Side-chain swaps in a nanobody against a protease inhibitor I42 family protein

The starting design is a 115-residue nanobody modelled against a protease inhibitor I42 family protein, which it meets with all three CDR loops and part of its framework. All structures and outcomes here come from computational prediction, not measurement, and real binding may differ.

Target sequence: MRRFLCCCIAAFGLSPNCWADKVLTQLEHQKTVVLKPKESLTVKLPTNPSTGYLWFLESSDTQADTLQLTQDWKFIPRDKNQRQPIGDTTWRFTAKQAGEVTLRFIYRKPWQGPEIEPLDIREYRLVVSEQG

Starting design: QLQLVESGGGLVQAGGSMRLSCAASRNIAFMALGWHRQAPGKQRELVAKILISVTPYADSVKGRFTISRDNTKNTVYLQMNSLKVEDTAVYYCAAESGSSPTEYWGQGTQVTVSS

Folding the sequences together gives this model.
Amino acid sequence: MRRFLCCCIAAFGLSPNCWADKVLTQLEHQKTVVLKPKESLTVKLPTNPSTGYLWFLESSDTQADTLQLTQDWKFIPRDKNQRQPIGDTTWRFTAKQAGEVTLRFIYRKPWQGPEIEPLDIREYRLVVSEQG
Amino acid sequence: QLQLVESGGGLVQAGGSMRLSCAASRNIAFMALGWHRQAPGKQRELVAKILISVTPYADSVKGRFTISRDNTKNTVYLQMNSLKVEDTAVYYCAAESGSSPTEYWGQGTQVTVSS
Repeated sequence: MRRFLCCCIAAFGLSPNCWADKVLTQLEHQKTVVLKPKESLTVKLPTNPSTGYLWFLESSDTQADTLQLTQDWKFIPRDKNQRQPIGDTTWRFTAKQAGEVTLRFIYRKPWQGPEIEPLDIREYRLVVSEQG
Repeated sequence: QLQLVESGGGLVQAGGSMRLSCAASRNIAFMALGWHRQAPGKQRELVAKILISVTPYADSVKGRFTISRDNTKNTVYLQMNSLKVEDTAVYYCAAESGSSPTEYWGQGTQVTVSS
């Protein structure tokens, strides 16, 4: 049984023998990911804000029924000393009830308007299944 | 529901300075933030924005305008120096959430630069 109370203890530097979030990057585009209730998922997408582009999570039913957003949009620089850092935009989700959700992320300029094609799109199909 | 309220607009002589403030009703730390303006008979245009730590400006205001924010006060500022008559417009504070992207707009504040 991999589901113990042992959470990842990121502050101590050693990876504990507990489960960690599944992580999705641009490489998992259009893949299906299976989660069990209470499992956590992190989406991590490369971002260069100096280009004027940011990742946006498209409005979807990431509702409390199937999948809950537990950490909103957060930028993590790869080099914290850089004035205009390149890094990753992250979101964290926790699976709740059985079901399916498609997450769609759009790389575009803020206030660009819907008529202009986004520079990039990443999609993930998430299937939450009870212990089965 | 995010509310944005602008203040600080008014009448100023060309060459003068003015500071606009935008108070947000809740946390703006994880949003794209911006100031836009609309002159009479023209389309609304971007003036300045904050993208995480990057602050791009429209070419027409570079070197004269400075956008900033204070996350502890949930406030966005636009410092406008060396004002010109062509800067006359209604200035709007704007925010866009990175999740469930919704554009939030203030009601605008009039800036009038007299010659």

Residues are numbered sequentially along each chain, not by an antibody scheme. The target's loop residue Trp111 is surrounded by the binder's His36, Leu46, Lys49, Ala94, Glu96, Glu103 and Trp105. CDR3 follows the target strand carrying Phe56 and Leu57, with backbone hydrogen bonds to the latter. CDR2 covers a patch that includes target Pro49, Leu54 and Phe75, while CDR1 reaches target Trp73 and Pro110.

The variant V54M + G98R comes out behind the starting design in the prediction. In CDR2, Met54 keeps valine's contacts with target Pro49, Ser50 and Gln84. In CDR3, Arg98 retains glycine's backbone bond to target Leu57, adds a hydrogen bond to the Trp55 backbone and lies against Leu54, Phe56 and Trp73. Placing a charge among these nonpolar groups may cost more than the contacts return, although the two swaps cannot be separated.

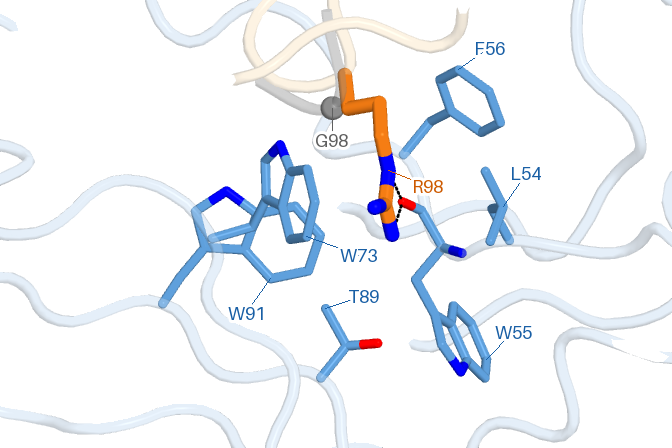
G98R, with the old residue in gray, the new one in orange, and target residues including Leu54, Phe56 and Trp73 in blue. Only one of the repeated predictions is pictured each time, with dashes for its possible hydrogen bonds; the text counts only contacts that most of the models share.

F30Q + E96L is more likely to bind than the starting design, by the model. At CDR3 position 96, glutamate's salt bridge to target Arg108 and hydrogen bond to the Trp111 backbone give way to a leucine nestled among Phe56, Pro110 and Trp111. In CDR1, Gln30 stays on target Trp73 and also reaches Lys74, while binder Lys49 gains a hydrogen bond to the target's Pro110 backbone. The rings around position 96 plausibly suit a hydrocarbon better than a carboxylate, but either swap could contribute. Both are carried forward as the current lead.

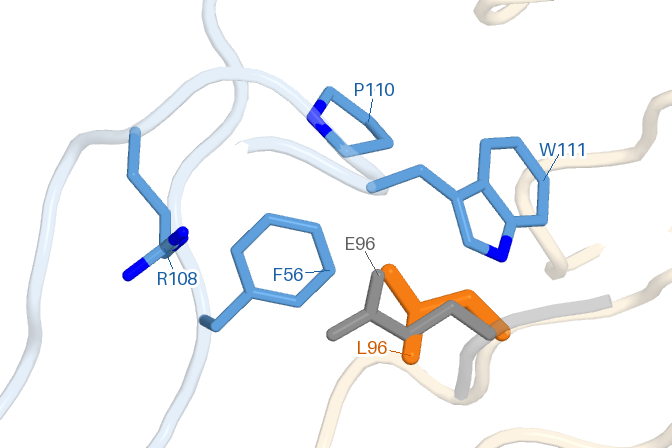
E96L beside target Phe56, Arg108, Pro110 and Trp111.

With L33G + G98S, the prediction falls behind the current lead. CDR1 position 33 only grazes target Trp111 with either residue, and Ser98 adds a contact with target Trp73 while keeping the Leu57 backbone bond. Elsewhere, binder Ile52, Ser99 and Pro101 lose contact with target Leu54, Leu57 and Phe56, respectively. Removing the leucine side chain may loosen the support beneath the loops.

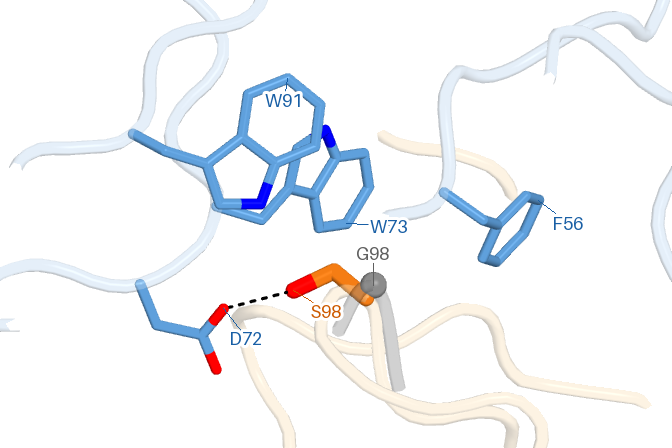
G98S with target Phe56, Asp72, Trp73 and Trp91.

The model rates Q30Y + S99Y less likely to bind than the current lead. Tyr30 makes only marginal contact with target Trp73, whereas glutamine rests against both Trp73 and Lys74. In CDR3, Tyr99 spreads across target Leu57, Ser59, Thr62 and Leu69 but gives up serine's hydrogen bonds to Asp72 and Trp91. The broader surface may not repay the loss of those bonds, and the thinner contact at position 30 may also count.

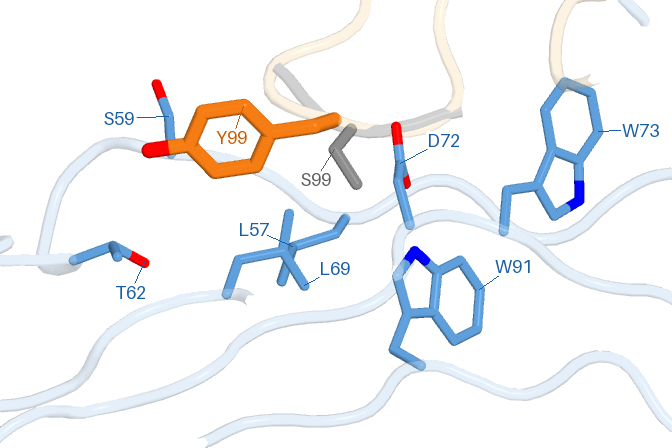
S99Y among target residues including Leu57, Leu69, Asp72 and Trp91.

L51R + L96Y comes out far behind in the prediction. In the current lead, Leu51 of CDR2 touches target Gly52, Leu54 and Pro110, and Leu96 shares that proline. The model cannot place the variant reliably, so there are no new contacts to interpret. A charge and a hydroxyl-bearing ring may be hard to accommodate on this largely nonpolar surface, but the share of each is unknown.

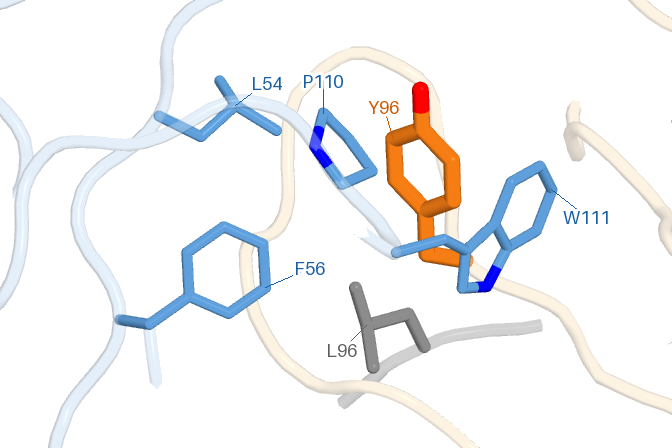
L96Y with target Leu54, Phe56, Pro110 and Trp111.

G98M + P101N moves ahead of the current lead in the prediction. Met98 preserves the backbone bond to target Leu57 and lays a flexible, uncharged side chain against Leu54, Phe56 and Trp73. Further along CDR3, Asn101 trades proline's contacts with target Phe56 and Glu58 for a hydrogen bond to Arg108. Binder Gln30 gains hydrogen bonds with target Trp73, although Ser99 and Ser100 lose their links to target Leu57. Covering the hydrophobic patch and giving the arginine a polar partner are both plausible benefits. This variant becomes the current lead.

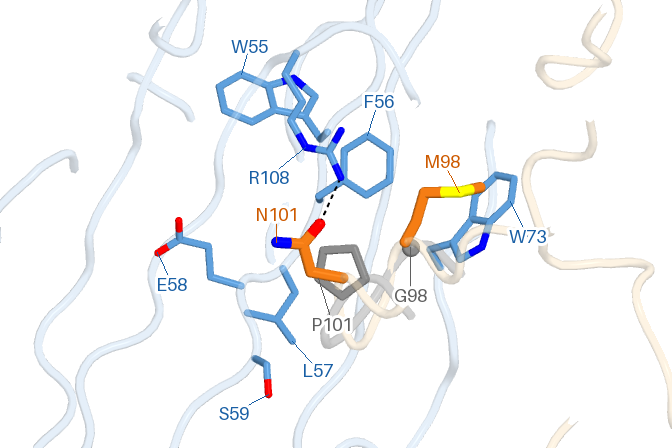
G98M + P101N near target Phe56, Leu57, Trp73 and Arg108.

By the model, A94I + N101F is much less likely to bind. Phe101 lies against target Phe56, Ile106 and Arg108 but cannot make asparagine's hydrogen bond. Ile94, at the base of CDR3, touches target Trp111 as alanine does, yet binder Trp105 loses contact with that ring and Lys49 loses its bond to target Pro110. The branched side chain may crowd the Trp111 site, compounding the loss of the polar contact.

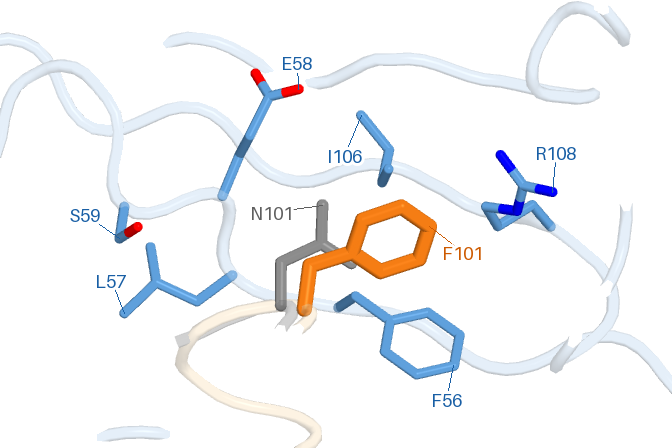
N101F beside target Phe56, Ile106 and Arg108.

A95V + N101Q finishes about level with the current lead in the prediction and is not kept. CDR3 position 95 remains at the fringe of target Trp111. Gln101 preserves the hydrogen bond to target Arg108 and also touches Phe56, while binder Gln30 loses its hydrogen bonds with target Trp73. Either amide appears able to partner the arginine.

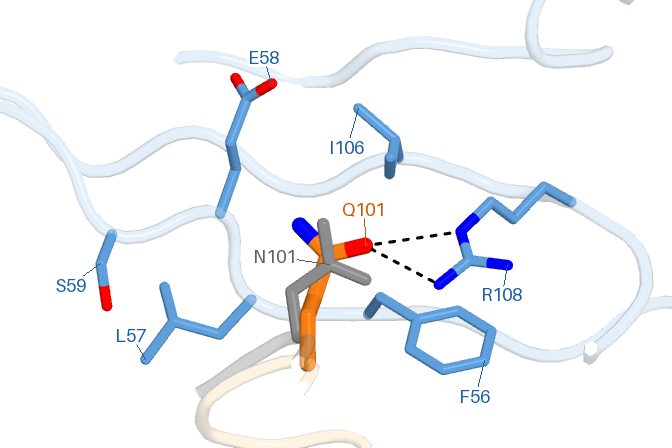
N101Q with target residues including Phe56, Glu58 and Arg108.

The single swap L96F leaves the predicted likelihood of binding about the same. Phenylalanine meets target Phe56, Pro110 and Trp111 just as leucine does, although binder Lys49 loses its bond to target Pro110 and Val54 parts from target Gln84. The site seems to have room for a nonpolar ring without rewarding it, and Leu96 stays.

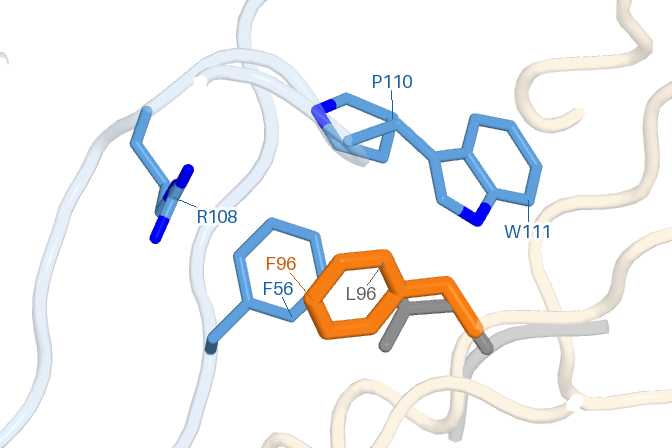
L96F among target Phe56, Arg108, Pro110 and Trp111.

L51I is neither ahead nor behind in the prediction. Both isomers contact target Gly52, Leu54 and Pro110, suggesting that this patch is indifferent to where an aliphatic side chain of this size branches. The current lead keeps Leu51.

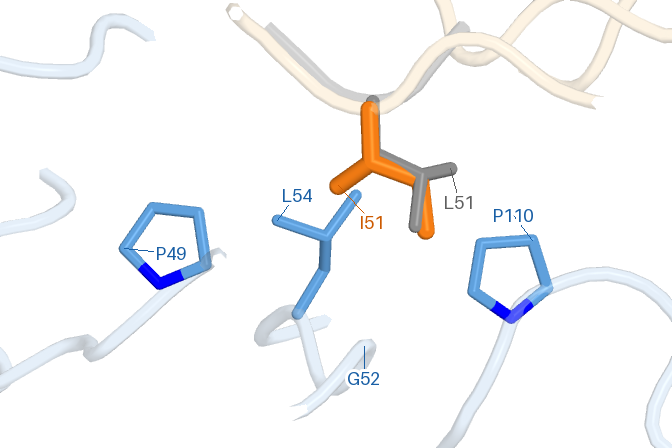
L51I beside target Pro49, Gly52, Leu54 and Pro110.

Q30M + A94I comes out behind the current lead in the prediction. Met30 touches target Asp72 and Trp73 and keeps the hydrogen bond made by its own backbone, but lacks glutamine's side-chain bond to the Trp73 backbone. Ile94 still contacts target Trp111, and binder Trp105 again loses that ring. The recurrence supports the idea of crowding at position 94, although A94I is never tested alone.

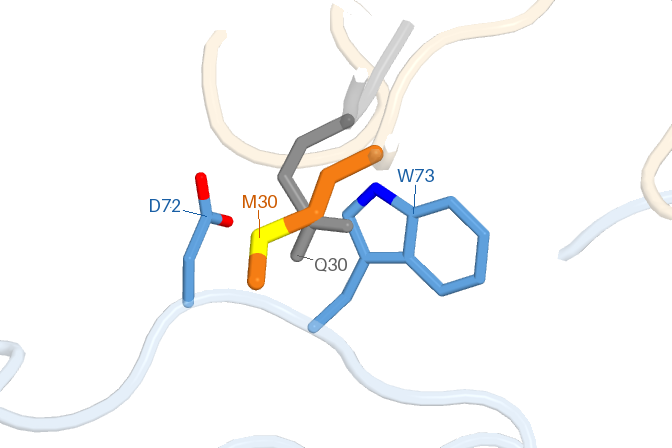
Q30M next to target Asp72 and Trp73.

For K49M, the model finds no appreciable change. Lysine, in CDR2, bonds to the backbone of target Pro110 and leans on Trp111, whereas methionine makes nonpolar contact with both. That contact may offset the missing hydrogen bond, so the charge appears dispensable. Lys49 is retained.

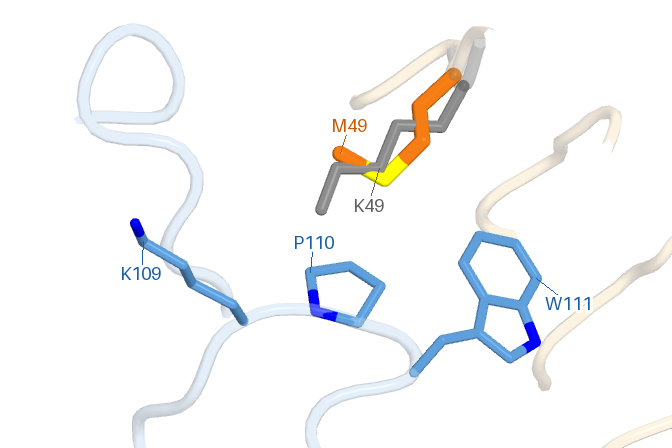
K49M with target Lys109, Pro110 and Trp111.

Q30N + I52L is about as likely to bind as the current lead, by the model. The shorter Asn30 only brushes target Asp72 and Trp73 and lacks glutamine's hydrogen bonds. In CDR2, Leu52 holds on to target Pro49, Trp73 and Phe75 but not Leu54, while binder Ala32 picks up target Trp111. The lost contacts apparently matter little or are compensated. Neither swap is adopted.

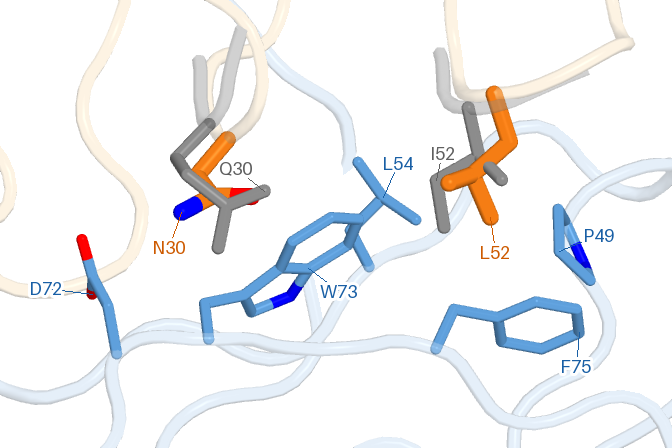
Q30N + I52L with target Pro49, Leu54, Asp72, Trp73 and Phe75.

The prediction puts S97L + N101P behind the current lead. CDR3 position 97 has scant contact with target Phe56 before or after. The restored Pro101 merely skims target Leu57 and Glu58 and offers no hydrogen bond to Arg108. This is consistent with a useful role for the amide at position 101, though an effect of Leu97 on the loop cannot be excluded.

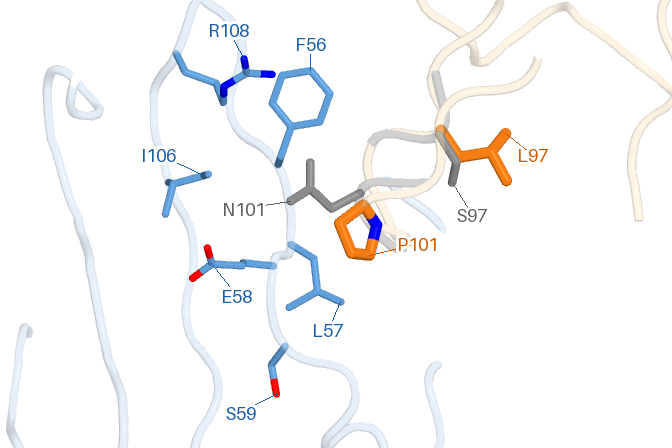
S97L + N101P near target Phe56, Leu57, Glu58 and Arg108.

A32V comes out ahead in the prediction. Alanine at this CDR1 position touches target Pro110, and valine extends to Trp111 as well. Binder Met98 also gains contact with target Trp91, while Glu103 loses its contact with target Trp111. Because the swap is made alone, the gain belongs to it, probably through a snugger nonpolar fit against the two rings. Val32 joins the current lead.

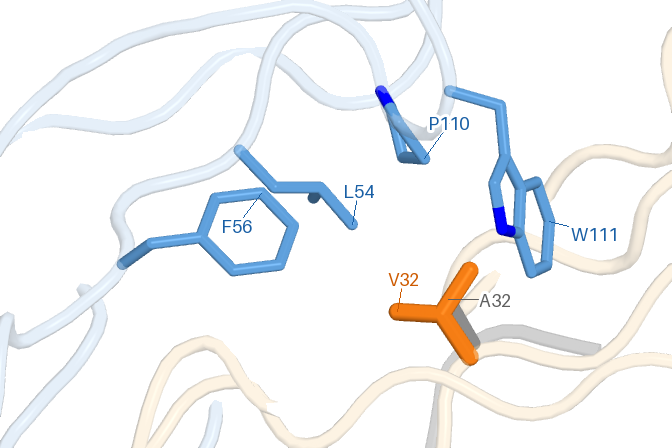
A32V beside target Leu54, Phe56, Pro110 and Trp111.

M98F draws about even with the current lead in the model. Phenylalanine keeps the backbone bond to target Leu57 and the contacts with Leu54, Phe56 and Trp73, but misses Trp91, and binder Gln30 loses its hydrogen bonds with target Trp73. Either large hydrophobic side chain seems to serve this patch, and Met98 remains.

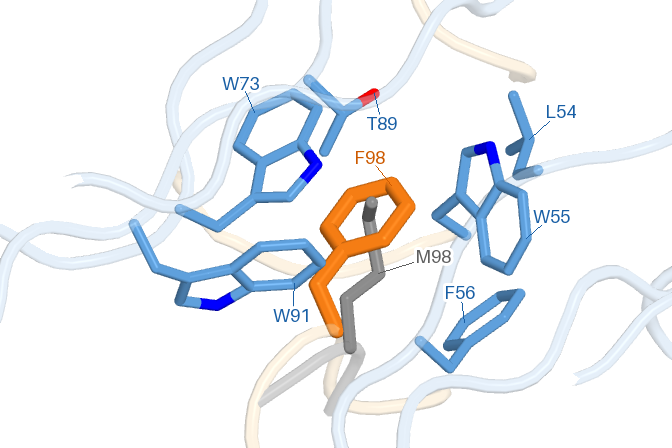
M98F among target residues including Leu54, Phe56, Trp73 and Trp91.

V32I + V54I makes little difference to the prediction and is not carried forward. Ile32 adds target Leu54 to valine's contacts with Pro110 and Trp111, but binder Leu51 loses that same leucine. Ile54 keeps target Ser50 and drops Gln84. The extra bulk appears to redistribute contact without improving the fit.

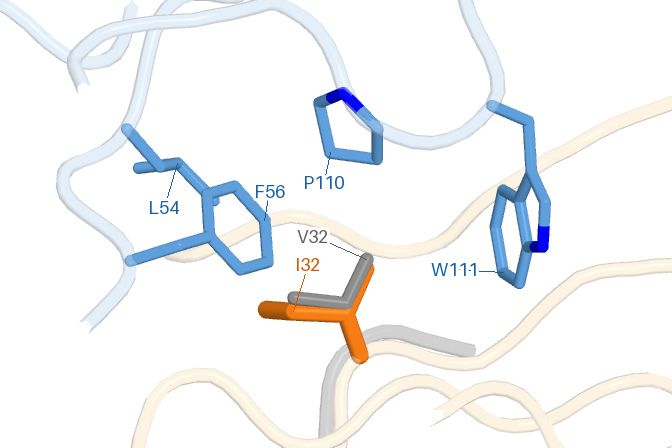
V32I with target Leu54, Phe56, Pro110 and Trp111.

The best design overall carries F30Q + A32V + E96L + G98M + P101N. It comes out far ahead of the starting design in the prediction, and its interface is modelled with confidence.

Final design: QLQLVESGGGLVQAGGSMRLSCAASRNIAQMVLGWHRQAPGKQRELVAKILISVTPYADSVKGRFTISRDNTKNTVYLQMNSLKVEDTAVYYCAALSMSSNTEYWGQGTQVTVSS

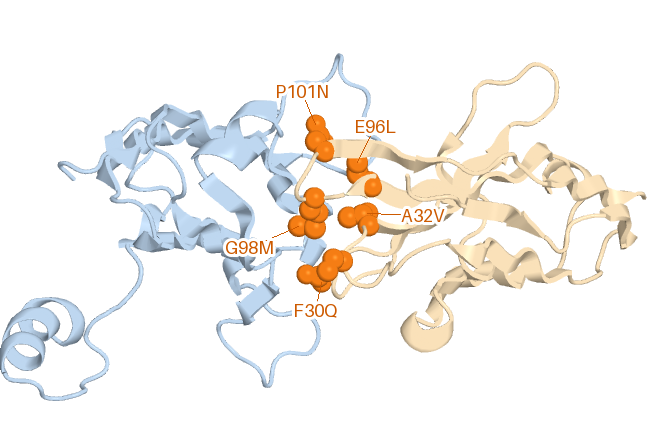
The whole final complex, with the target in pale blue, the binder in pale orange and the side chains that differ from the start as orange spheres.

Against this target, the predictions favor nonpolar cover for two neighboring surfaces. Around target Pro110 and Trp111, they favor valine over alanine at binder position 32, with isoleucine also tolerated, alongside leucine or isoleucine at 51 and leucine or phenylalanine at 96. Binder His36, Trp105, a small Ala94 and lysine or methionine at 49 complete that site. Over target Leu54, Phe56 and Trp73, they favor methionine or phenylalanine at binder position 98, its backbone bonded to target Leu57, with an aliphatic residue at binder position 52 covering target Pro49 and Phe75.

Beside these surfaces, the favored designs use neutral polar side chains: serine at binder position 99 for target Asp72 and Trp91, an amide at 101 for target Arg108, and an amide at 30 near target Trp73, although its hydrogen bonds there seem optional. The warnings are less certain because they all come from paired swaps. They point away from arginine at binder positions 51 and 98, added bulk at 94, glycine at 33, and rings in place of the hydrogen-bonding side chains at 99 and 101, even when the replacement touches more of the target.